Student: A lysine on the target, a BrnT family toxin from a Chloroflexota bacterium, sits between two acidic side chains of the starting antibody Fv.

The target is: MSRYDWDQEKARVNLAKHGVSFEDAETVPGSGLARWAPDPLGHNDSARFVITGYSARGVLLVVVTSEHGPRPRIISARRATKREQHAYEARP

The starting design is: VH: QVQLQQSGAEVMKPGASVKISCKGTGYTFDYSPDEWVKQRPGHGLERIGEINMYTGILNYNEKFRGKATFTADKSSKTAYMQLSSLTSEDSAVYYCAREDEDTKAMEYWGQGTSVTVSS VL: DVLMTQTPLSLPVSLGDQASISCRSSQSLLRKSGNIYLEWYLQKPGQSPKLLIYKASNRASGVPDRFSGSGSGTDFTLKISRVEAEDLGVYYCFQDSYDTSTFGGGTKLEIK

Co-folded model of the target and the binder:
């Protein structure tokens, strides 16, 4: 049983566009070294998080989740850019 | 196939503001950051900064903080850079560019937008 | 900021010559990941820059094998084994190993 929900069509599109499955992306939030950032725009009714971390396949991903209801949803996922990787590597 | 189309040349007066657009097509527009680069006549390339529409994060070269402002419109798949308080030193060709997810380098470049500031 | 110094500023050549362009960074470009984000771009007159080399030594798609990149740490080299007319223009190195990314000053490859 997946810990995350998602739209199956969005998952298919995301895989075609980025080469990243949502099955791999869902392994990121639970990793011990994942970084979580809230919605940078600060919208009060937004429960969106941007999560950066290594997946179970060893790929540094940026995963967007929505934390509404009892189960979080994966909205999108892609590989980290150079700048995102530098920020991840720079953590204390 | 990713392509970046920039707005046309602009002739501006000192003190004005100008807004340059960069419209992406192909699979990566909504997910890749837009880099902005300046090239004055007879000078090299100079990075201005980046807008990451995916995360909402902005990154400015400190030389351009206060001069350049980044915005985006996801519905039109267009990124914008506004230059304020124009002077002759802002006369340049401005490029947008995007990183490829595999190479992690700027593989996609717009055609450039010429801005001329004259009195 | 990381200073990127390119030499020479101008490199006159005859077609068929080998050309070598140097780029030196003020700080090591080696990341903890083992990656070196040093790139080479060619800008032909009237055109946008085009990626040639990424991660110091990897050719971008469609770049002829007469182009090669090498180097580590702070010293990097772009070599062109046999210069062709289409190779003329200005070459830029670019570092993206730090939060503030910087271009070198450029090297103009031109006919002697």
């Amino acid at each position: 049983m997946s810990r995350y929900d998602w739209d199956q069509e969005k998952a298919r599109v995301n895989l075609a566009k980025h080469g990243v499955s949502f099955e791999d992306a869902e392994t990121v939030p639970g990793s011990g070294l994942a970084r979580w950032a809230p919605d940078p725009l600060g919208h009060n009714d937004s429960a969106r998080f941007v999560i950066t971390g290594y997946s179970a396949r060893g790929v540094l991903l940026v995963v967007v989740t929505s934390e509404h209801g009892p189960r979080p949803r994966i909205i999108s996922a892609r590989r980290a850019t150079k700048r995102e990787q530098h920020a991840y590597e720079a953590r204390p | 196939q990713v392509q970046l189309q920039q707005s046309g040349a602009e002739v501006m007066k000192p003190g004005a503001s100008v807004k340059i657009s960069c419209k992406g097509t192909g699979y990566t527009f909504d997910y890749s950051p837009d880099e902005w680069v300046k090239q004055r006549p007879g000078h090299g390339l100079e990075r201005i900064g980046e807008i990451n529409m995916y995360t909402g994060i902005l990154n400015y070269n400190e030389k351009f903080r206060g001069k350049a402002t980044f915005t985006a419109d996801k519905s039109s798949k267009t990124a914008y850079m506004q230059l304020s308080s124009l002077t002759s030193e802002d006369s340049a060709v401005y490029y947008c560019a995007r990183e490829d997810e595999d190479t992690k380098a700027m593989e996609y470049w717009g055609q450039g937008t010429s801005v001329t500031v004259s009195s | 900021d990381v200073l990127m110094t390119q030499t020479p500023l101008s490199l006159p050549v005859s077609l068929g010559d080998q050309a070598s362009i140097s780029c030196r960074s003020s700080q090591s470009l080696l990341r903890k990941s083992g990656n070196i984000y040093l790139e080479w771009y060619l800008q032909k007159p009237g055109q946008s820059p085009k990626l040639l080399i990424y991660k110091a030594s990897n050719r971008a798609s469609g770049v002829p094998d007469r182009f090669s990149g090498s180097g580590s740490g702070t010293d990097f080299t772009l070599k062109i084994s046999r210069v062709e007319a289409e190779d003329l223009g200005v070459y830029y190195c670019f570092q993206d190993s730090y939060d503030t990314s910087t271009f070198g000053g450029g090297t103009k490859l031109e006919i002697k």

Tutor: That is Lys82. Every structure and binding effect we discuss is computed, not measured. H: and L: mark the antibody's heavy and light chains, target residues have no prefix, and numbering is sequential along each chain. Each step starts from the parent sequence, the best so far.

Student: Is binding preserved, improved or reduced with glutamate in place of H:Tyr54, isoleucine in place of H:Gly56 and leucine in place of H:Asn59? The tyrosine rests on Arg78, the glycine makes no contact, and the asparagine hydrogen-bonds to Arg83.

Tutor: Predicted binding is roughly preserved, and the parent sequence stays. Leucine still touches Arg83, but the hydrogen bond and Arg78 contact go, so neither seems essential here.

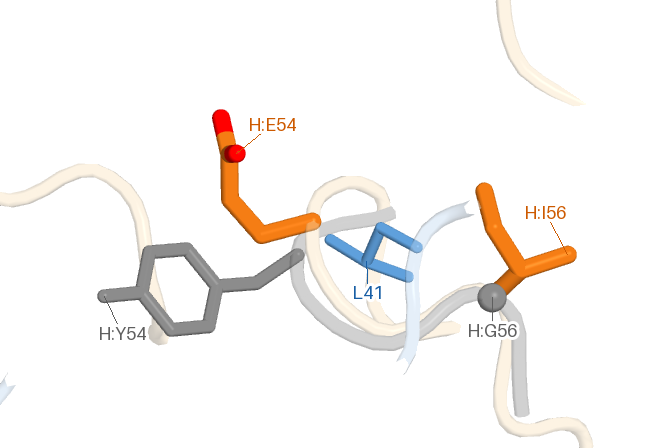
Glutamate and isoleucine in place of H:Tyr54 and H:Gly56 near Leu41, overlaid on the new pose, with old side chains gray, new orange and target blue. Here and below, any dashes link polar atoms that lie close in one sampled model; the text counts only contacts that most of the models share.

Student: Would asparagine in place of H:Tyr27, glutamine in place of L:Glu39 and tyrosine in place of L:Asp96 mature affinity? H:Tyr27 lacks steady contact; both acids form salt bridges with Lys82.

Tutor: No, they erode predicted affinity, and no reliable pose emerges. Removing the lysine's countercharges is a plausible cause.

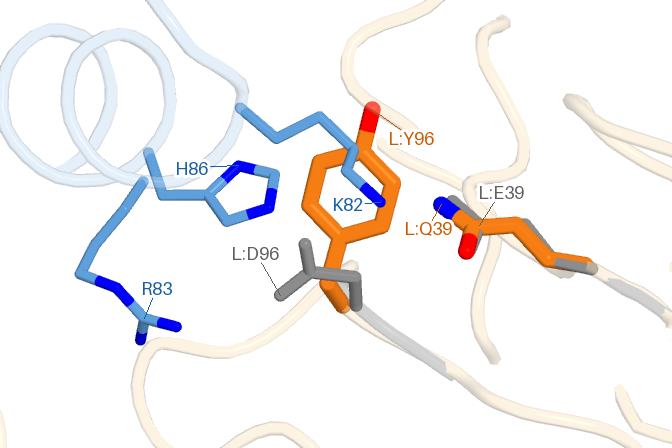
Tyrosine and glutamine in place of L:Asp96 and L:Glu39, overlaid on the parent pose by Lys82, Arg83 and His86.

Student: How would you classify lysine in place of H:Asn59 and isoleucine in place of H:Asp102? The originals engage Arg83 and Arg79, respectively.

Tutor: Detrimental in the prediction, with docking uncertain. Lysine may repel Arg83, though a salt bridge is removed too.

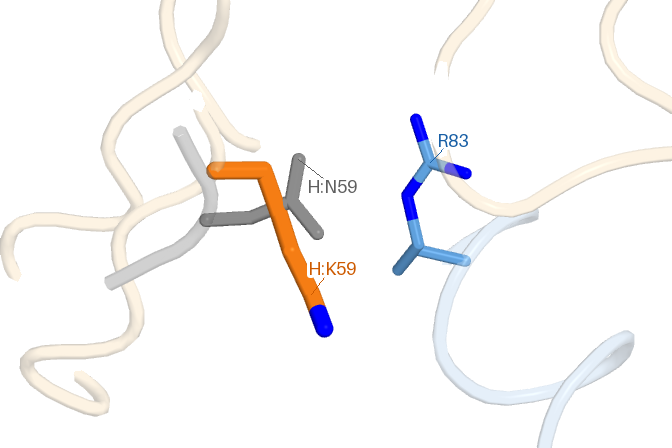
Lysine in place of H:Asn59, beside Arg83.

Student: How does predicted affinity change with isoleucine in place of H:Gly26, asparagine in place of H:Lys104 and threonine in place of L:Ser97? The glycine has no partner, the lysine hydrogen-bonds to Ala80 and Lys82, and the serine grazes His86.

Tutor: It rises sharply, and all three carry forward. Asparagine keeps those bonds, probably while easing repulsion beside Lys82, but its share cannot be separated.

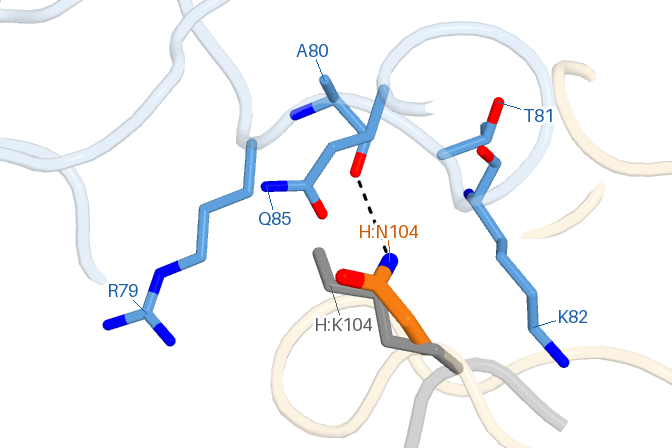
Asparagine in place of H:Lys104, by Ala80, Lys82 and Gln85.

Student: Is binding tightened or loosened by methionine in place of H:Tyr31 and arginine in place of L:Ser33? The tyrosine lies against Arg78; the serine hydrogen-bonds to Glu89.

Tutor: Greatly loosened, by the look of the prediction, with no dependable pose. Arginine may be too bulky there, despite its complementary charge.

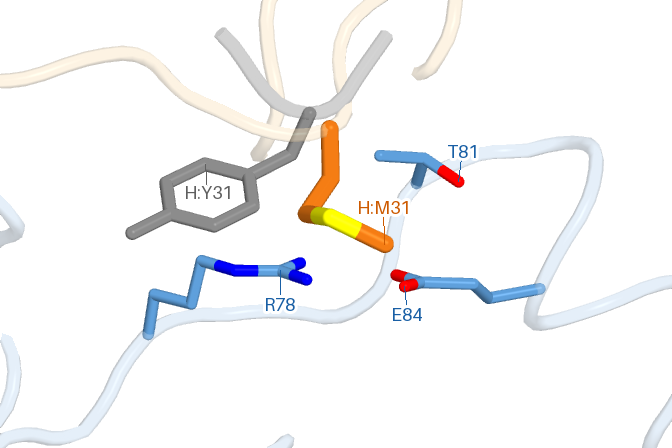
Methionine in place of H:Tyr31, overlaid on the parent pose near Arg78.

Student: Is binding preserved with tyrosine in place of H:Glu50 and serine in place of L:Asp96? Both acids pair with Arg83, the aspartate also with Lys82.

Tutor: Predicted binding is reduced. Tyrosine hydrogen-bonds to Arg83 and serine to Lys82, but neutral partners seem poor substitutes for charged ones.

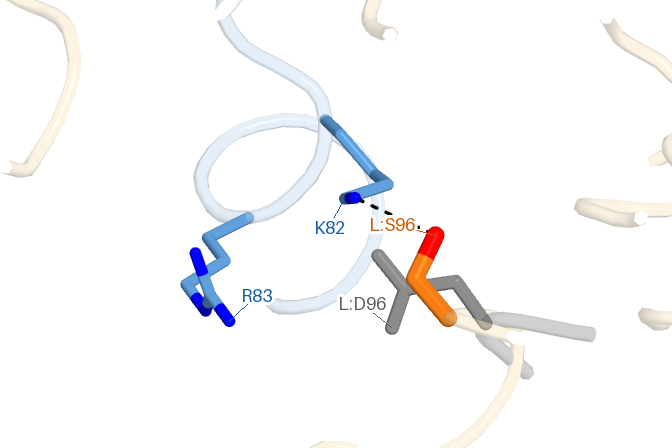
Serine in place of L:Asp96, by Lys82 and Arg83.

Student: Would glutamine in place of both H:Tyr27 and H:Glu101, with tryptophan in place of H:Asn104, mature affinity? The tyrosine touches Lys17, the glutamate His18 and Arg79, the asparagine Ala80 and Lys82.

Tutor: No, predicted affinity erodes badly, leaving placement uncertain. Tryptophan may not fit so near the target's backbone.

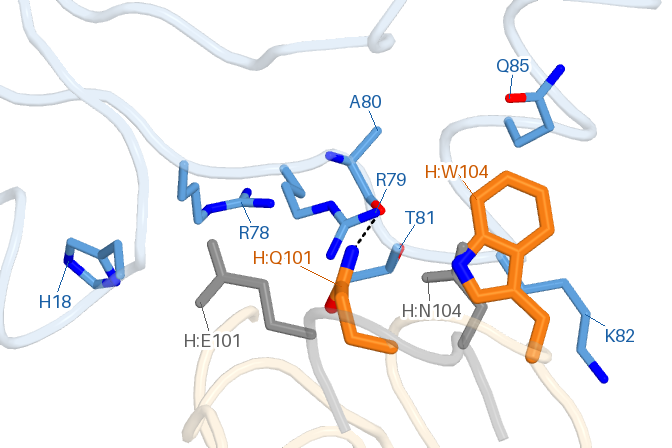
Tryptophan and glutamine in place of H:Asn104 and H:Glu101, near His18, Ala80 and Lys82.

Student: Classify aspartate in place of H:Tyr31 and glutamine in place of H:Tyr54. The rings currently rest on Arg78 and Leu41, respectively.

Tutor: Enhancing, as modelled, so both join the parent sequence. The pose shifts: aspartate forms a salt bridge with Arg78, glutamine hydrogen-bonds to that arginine, and H:Asp30 pairs with Lys17, though some Arg83 and Glu89 contacts go. Smaller polar groups seem to suit this basic patch.

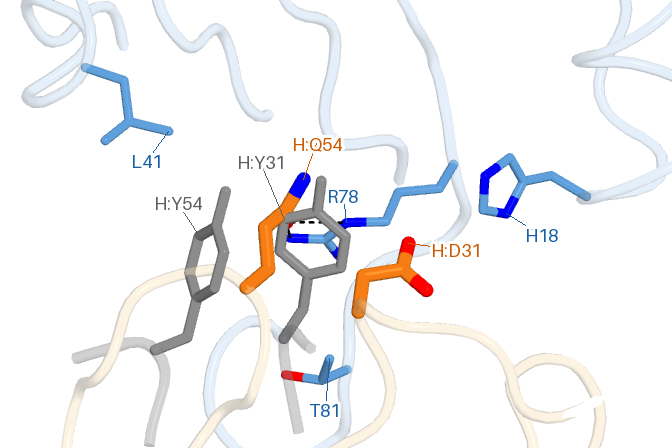
Aspartate and glutamine in place of H:Tyr31 and H:Tyr54, near His18, Leu41 and Arg78.

Student: What follows from methionine in place of H:Asp34, glutamine in place of H:Glu99 and asparagine in place of L:Asp99? H:Asp34 makes no contact, H:Glu99 meets Thr81 and Lys82's backbone, and L:Asp99 brushes Arg83.

Tutor: Predicted affinity falls steeply. Asparagine gains a hydrogen bond to Arg83, but glutamine loses the backbone bond and H:Gln54 its bond to Arg78, which may outweigh that.

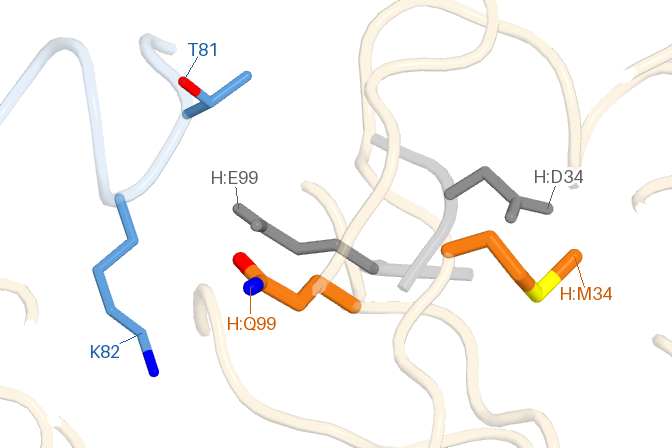
Glutamine and methionine in place of H:Glu99 and H:Asp34, by Thr81 and Lys82.

Student: Does binding tighten or loosen with threonine in place of H:Asp30 and arginine in place of both H:Glu101 and L:Tyr98? The aspartate pairs with Lys17, the glutamate bonds to His18 and Arg79, and the tyrosine skims Arg83 and His86.

Tutor: It is predicted to loosen greatly, without a settled pose. Added positive charge probably clashes with this basic surface.

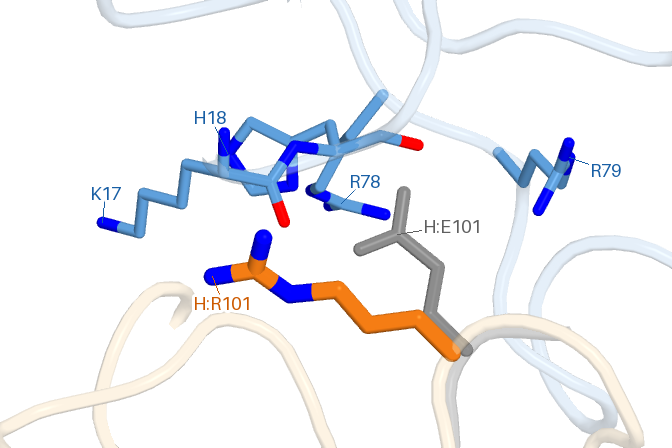
Arginine in place of H:Glu101, overlaid on the parent pose near His18 and Arg79.

Student: How does binding fare with asparagine in place of H:Pro33, leucine in place of L:Arg31 and glycine in place of L:Asp96? The proline touches Thr81, the arginine His86 and Glu89, the aspartate Lys82 and Arg83.

Tutor: Predicted binding is much reduced, and the pose is unclear. Stripping salt bridges from the target's helix is the likely cost.

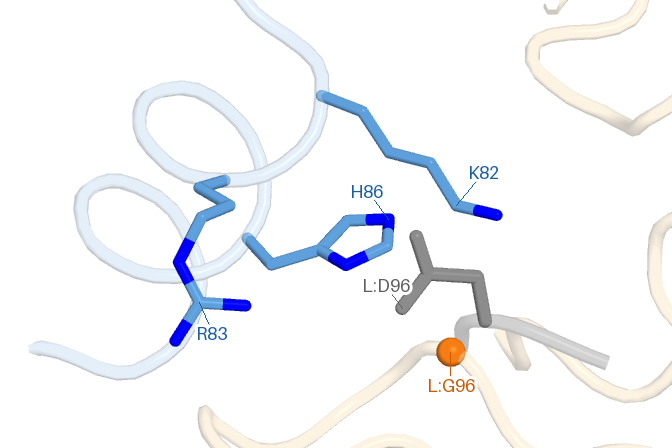
Glycine in place of L:Asp96, by Lys82, Arg83 and His86.

Student: Would valine in place of H:Pro33, isoleucine in place of H:Asp102 and proline in place of L:Tyr98 mature affinity? The originals respectively touch Thr81, pair with Arg79, and graze Arg83 and His86.

Tutor: Yes, predicted affinity matures, and all three are kept. Valine retains Thr81, proline settles against His86, and isoleucine hardly reaches Arg79. Better packing may be responsible, and the Arg79 salt bridge appears dispensable.

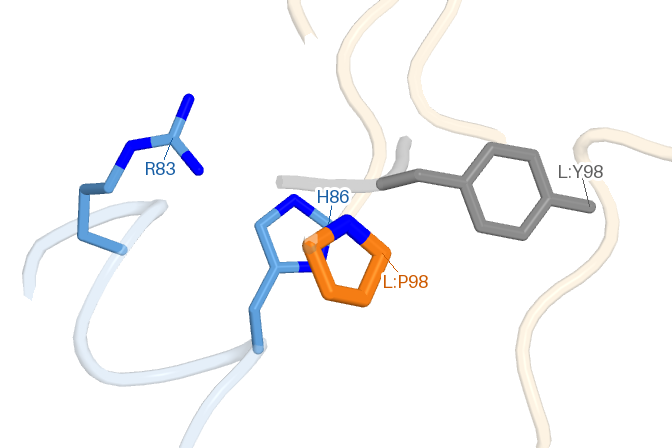
Proline in place of L:Tyr98, by Arg83 and His86.

Student: Classify glycine in place of H:Ile26, methionine in place of H:Asp34 and glutamine in place of H:Glu99. Only the glutamate has contacts, with Thr81 and Lys82.

Tutor: Detrimental, as computed. Glutamine keeps the backbone bond but leaves Thr81, and Lys17 contacts vanish elsewhere; either loss could matter.

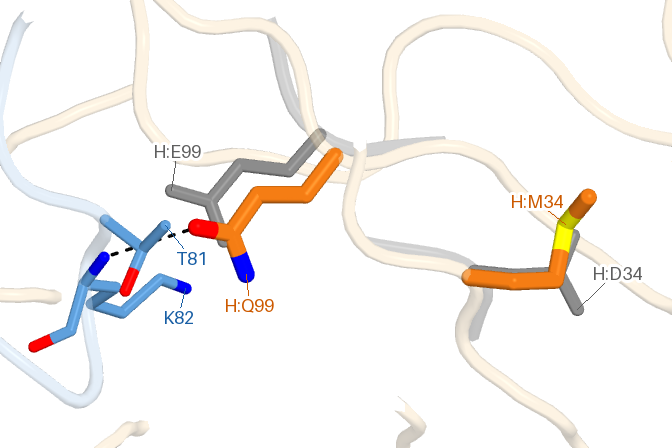
Glutamine and methionine in place of H:Glu99 and H:Asp34, near Thr81 and Lys82.

Student: What about glutamine in place of that same H:Glu99, with aspartate in place of H:Glu107, which lies off the interface?

Tutor: Predicted affinity falls. Glutamine only brushes Lys82, suggesting that glutamate's charge helps seat this loop.

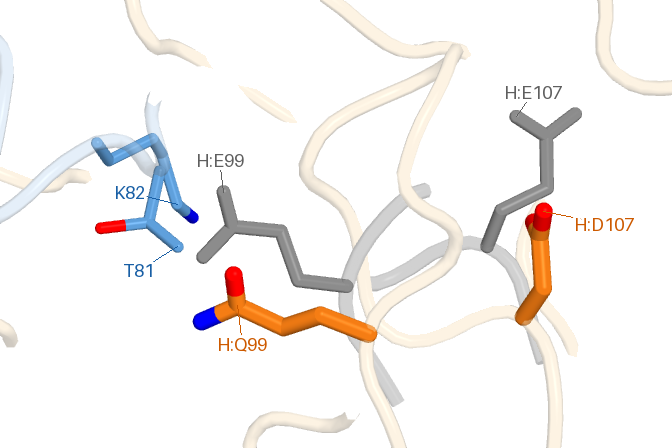
Glutamine and aspartate in place of H:Glu99 and H:Glu107, by Thr81 and Lys82.

Student: With both those swaps plus valine in place of L:Ala56, also out of contact, is binding tightened or loosened?

Tutor: Loosened, judging by the model. Glutamine again barely reaches Lys82, and H:Asn104 loses its Ala80 bond. Valine offers no apparent rescue.

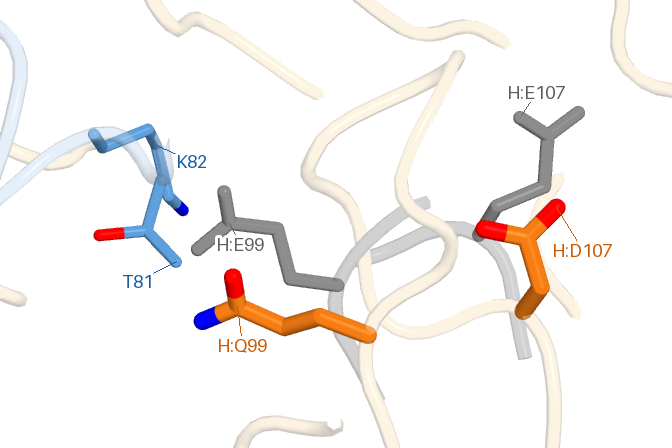
Glutamine and aspartate in place of H:Glu99 and H:Glu107, near Thr81 and Lys82.

Student: Is binding preserved with phenylalanine in place of H:Tyr27, serine in place of H:Glu99 and threonine in place of L:Ser33? The tyrosine touches Lys17, the glutamate Thr81 and Lys82, and L:Ser33 Glu89.

Tutor: Predicted binding is sharply reduced, with no trustworthy pose. Losing the glutamate may again contribute, though nothing isolates it.

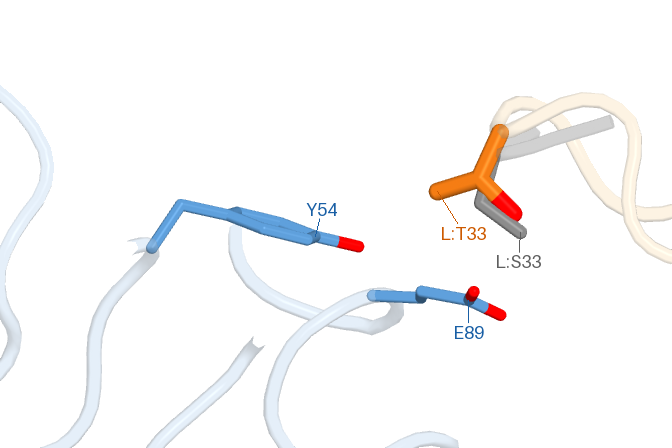
Threonine in place of L:Ser33, overlaid on the parent pose by the target's Tyr54 and Glu89.

Student: Would tyrosine in place of H:Val33, which touches Thr81, and asparagine in place of L:Ser33, which bonds to Glu89, mature affinity?

Tutor: No, predicted affinity erodes severely. Tyrosine lies against Arg83 instead, asparagine loses the Glu89 bond, and H:Asp31 trades Lys17 and His18 for Arg78. Both replacements may be too large.

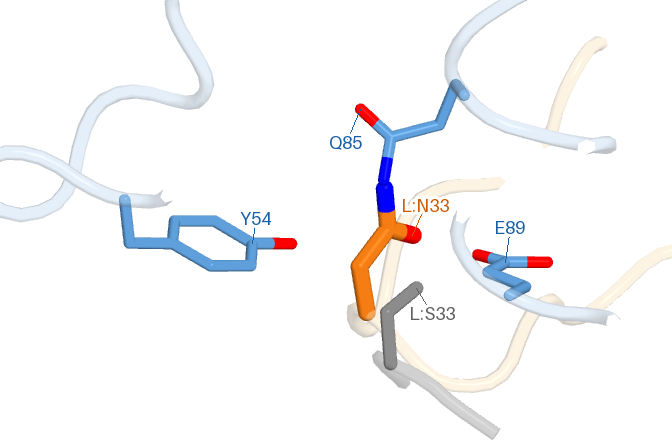
Asparagine in place of L:Ser33, by the target's Tyr54, Gln85 and Glu89.

Student: Which design is best overall?

Tutor: The one combining the fourth, eighth and twelfth steps. Its predicted binding is far better than the start's, with moderate confidence in the interface.

Its sequence is: VH: QVQLQQSGAEVMKPGASVKISCKGTIYTFDDSVDEWVKQRPGHGLERIGEINMQTGILNYNEKFRGKATFTADKSSKTAYMQLSSLTSEDSAVYYCAREDEITNAMEYWGQGTSVTVSS VL: DVLMTQTPLSLPVSLGDQASISCRSSQSLLRKSGNIYLEWYLQKPGQSPKLLIYKASNRASGVPDRFSGSGSGTDFTLKISRVEAEDLGVYYCFQDTPDTSTFGGGTKLEIK

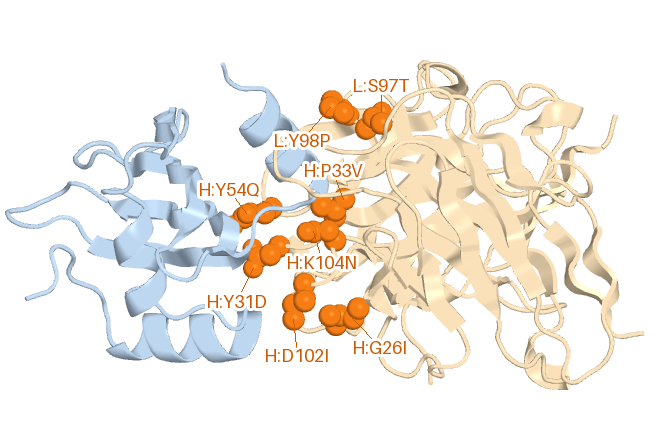
The final complex, with target pale blue, binder pale orange and side chains changed from the start as orange spheres.

Student: What does this target want from a binder?

Tutor: The predictions favor acids facing its basic residues: L:Glu39 and L:Asp96 at Lys82, H:Glu50 and L:Asp96 at Arg83, H:Glu99 at Lys82's backbone, and H:Asp30, H:Asp31 and H:Glu101 around Lys17 and His18. They favor neutral hydrogen bonding from H:Asn104 to Ala80 and H:Gln54 to Arg78, and compact packing of H:Val33 on Thr81 and L:Pro98 on His86. The acidic Glu89 takes L:Arg31 and the small L:Ser33.

They disfavor neutralizing the acids around Lys82 and Arg83, adding positive charge near the basic surface, and bulk at H:Val33, H:Asn104 or L:Ser33. Since the swaps come in groups, each single-position preference remains an inference.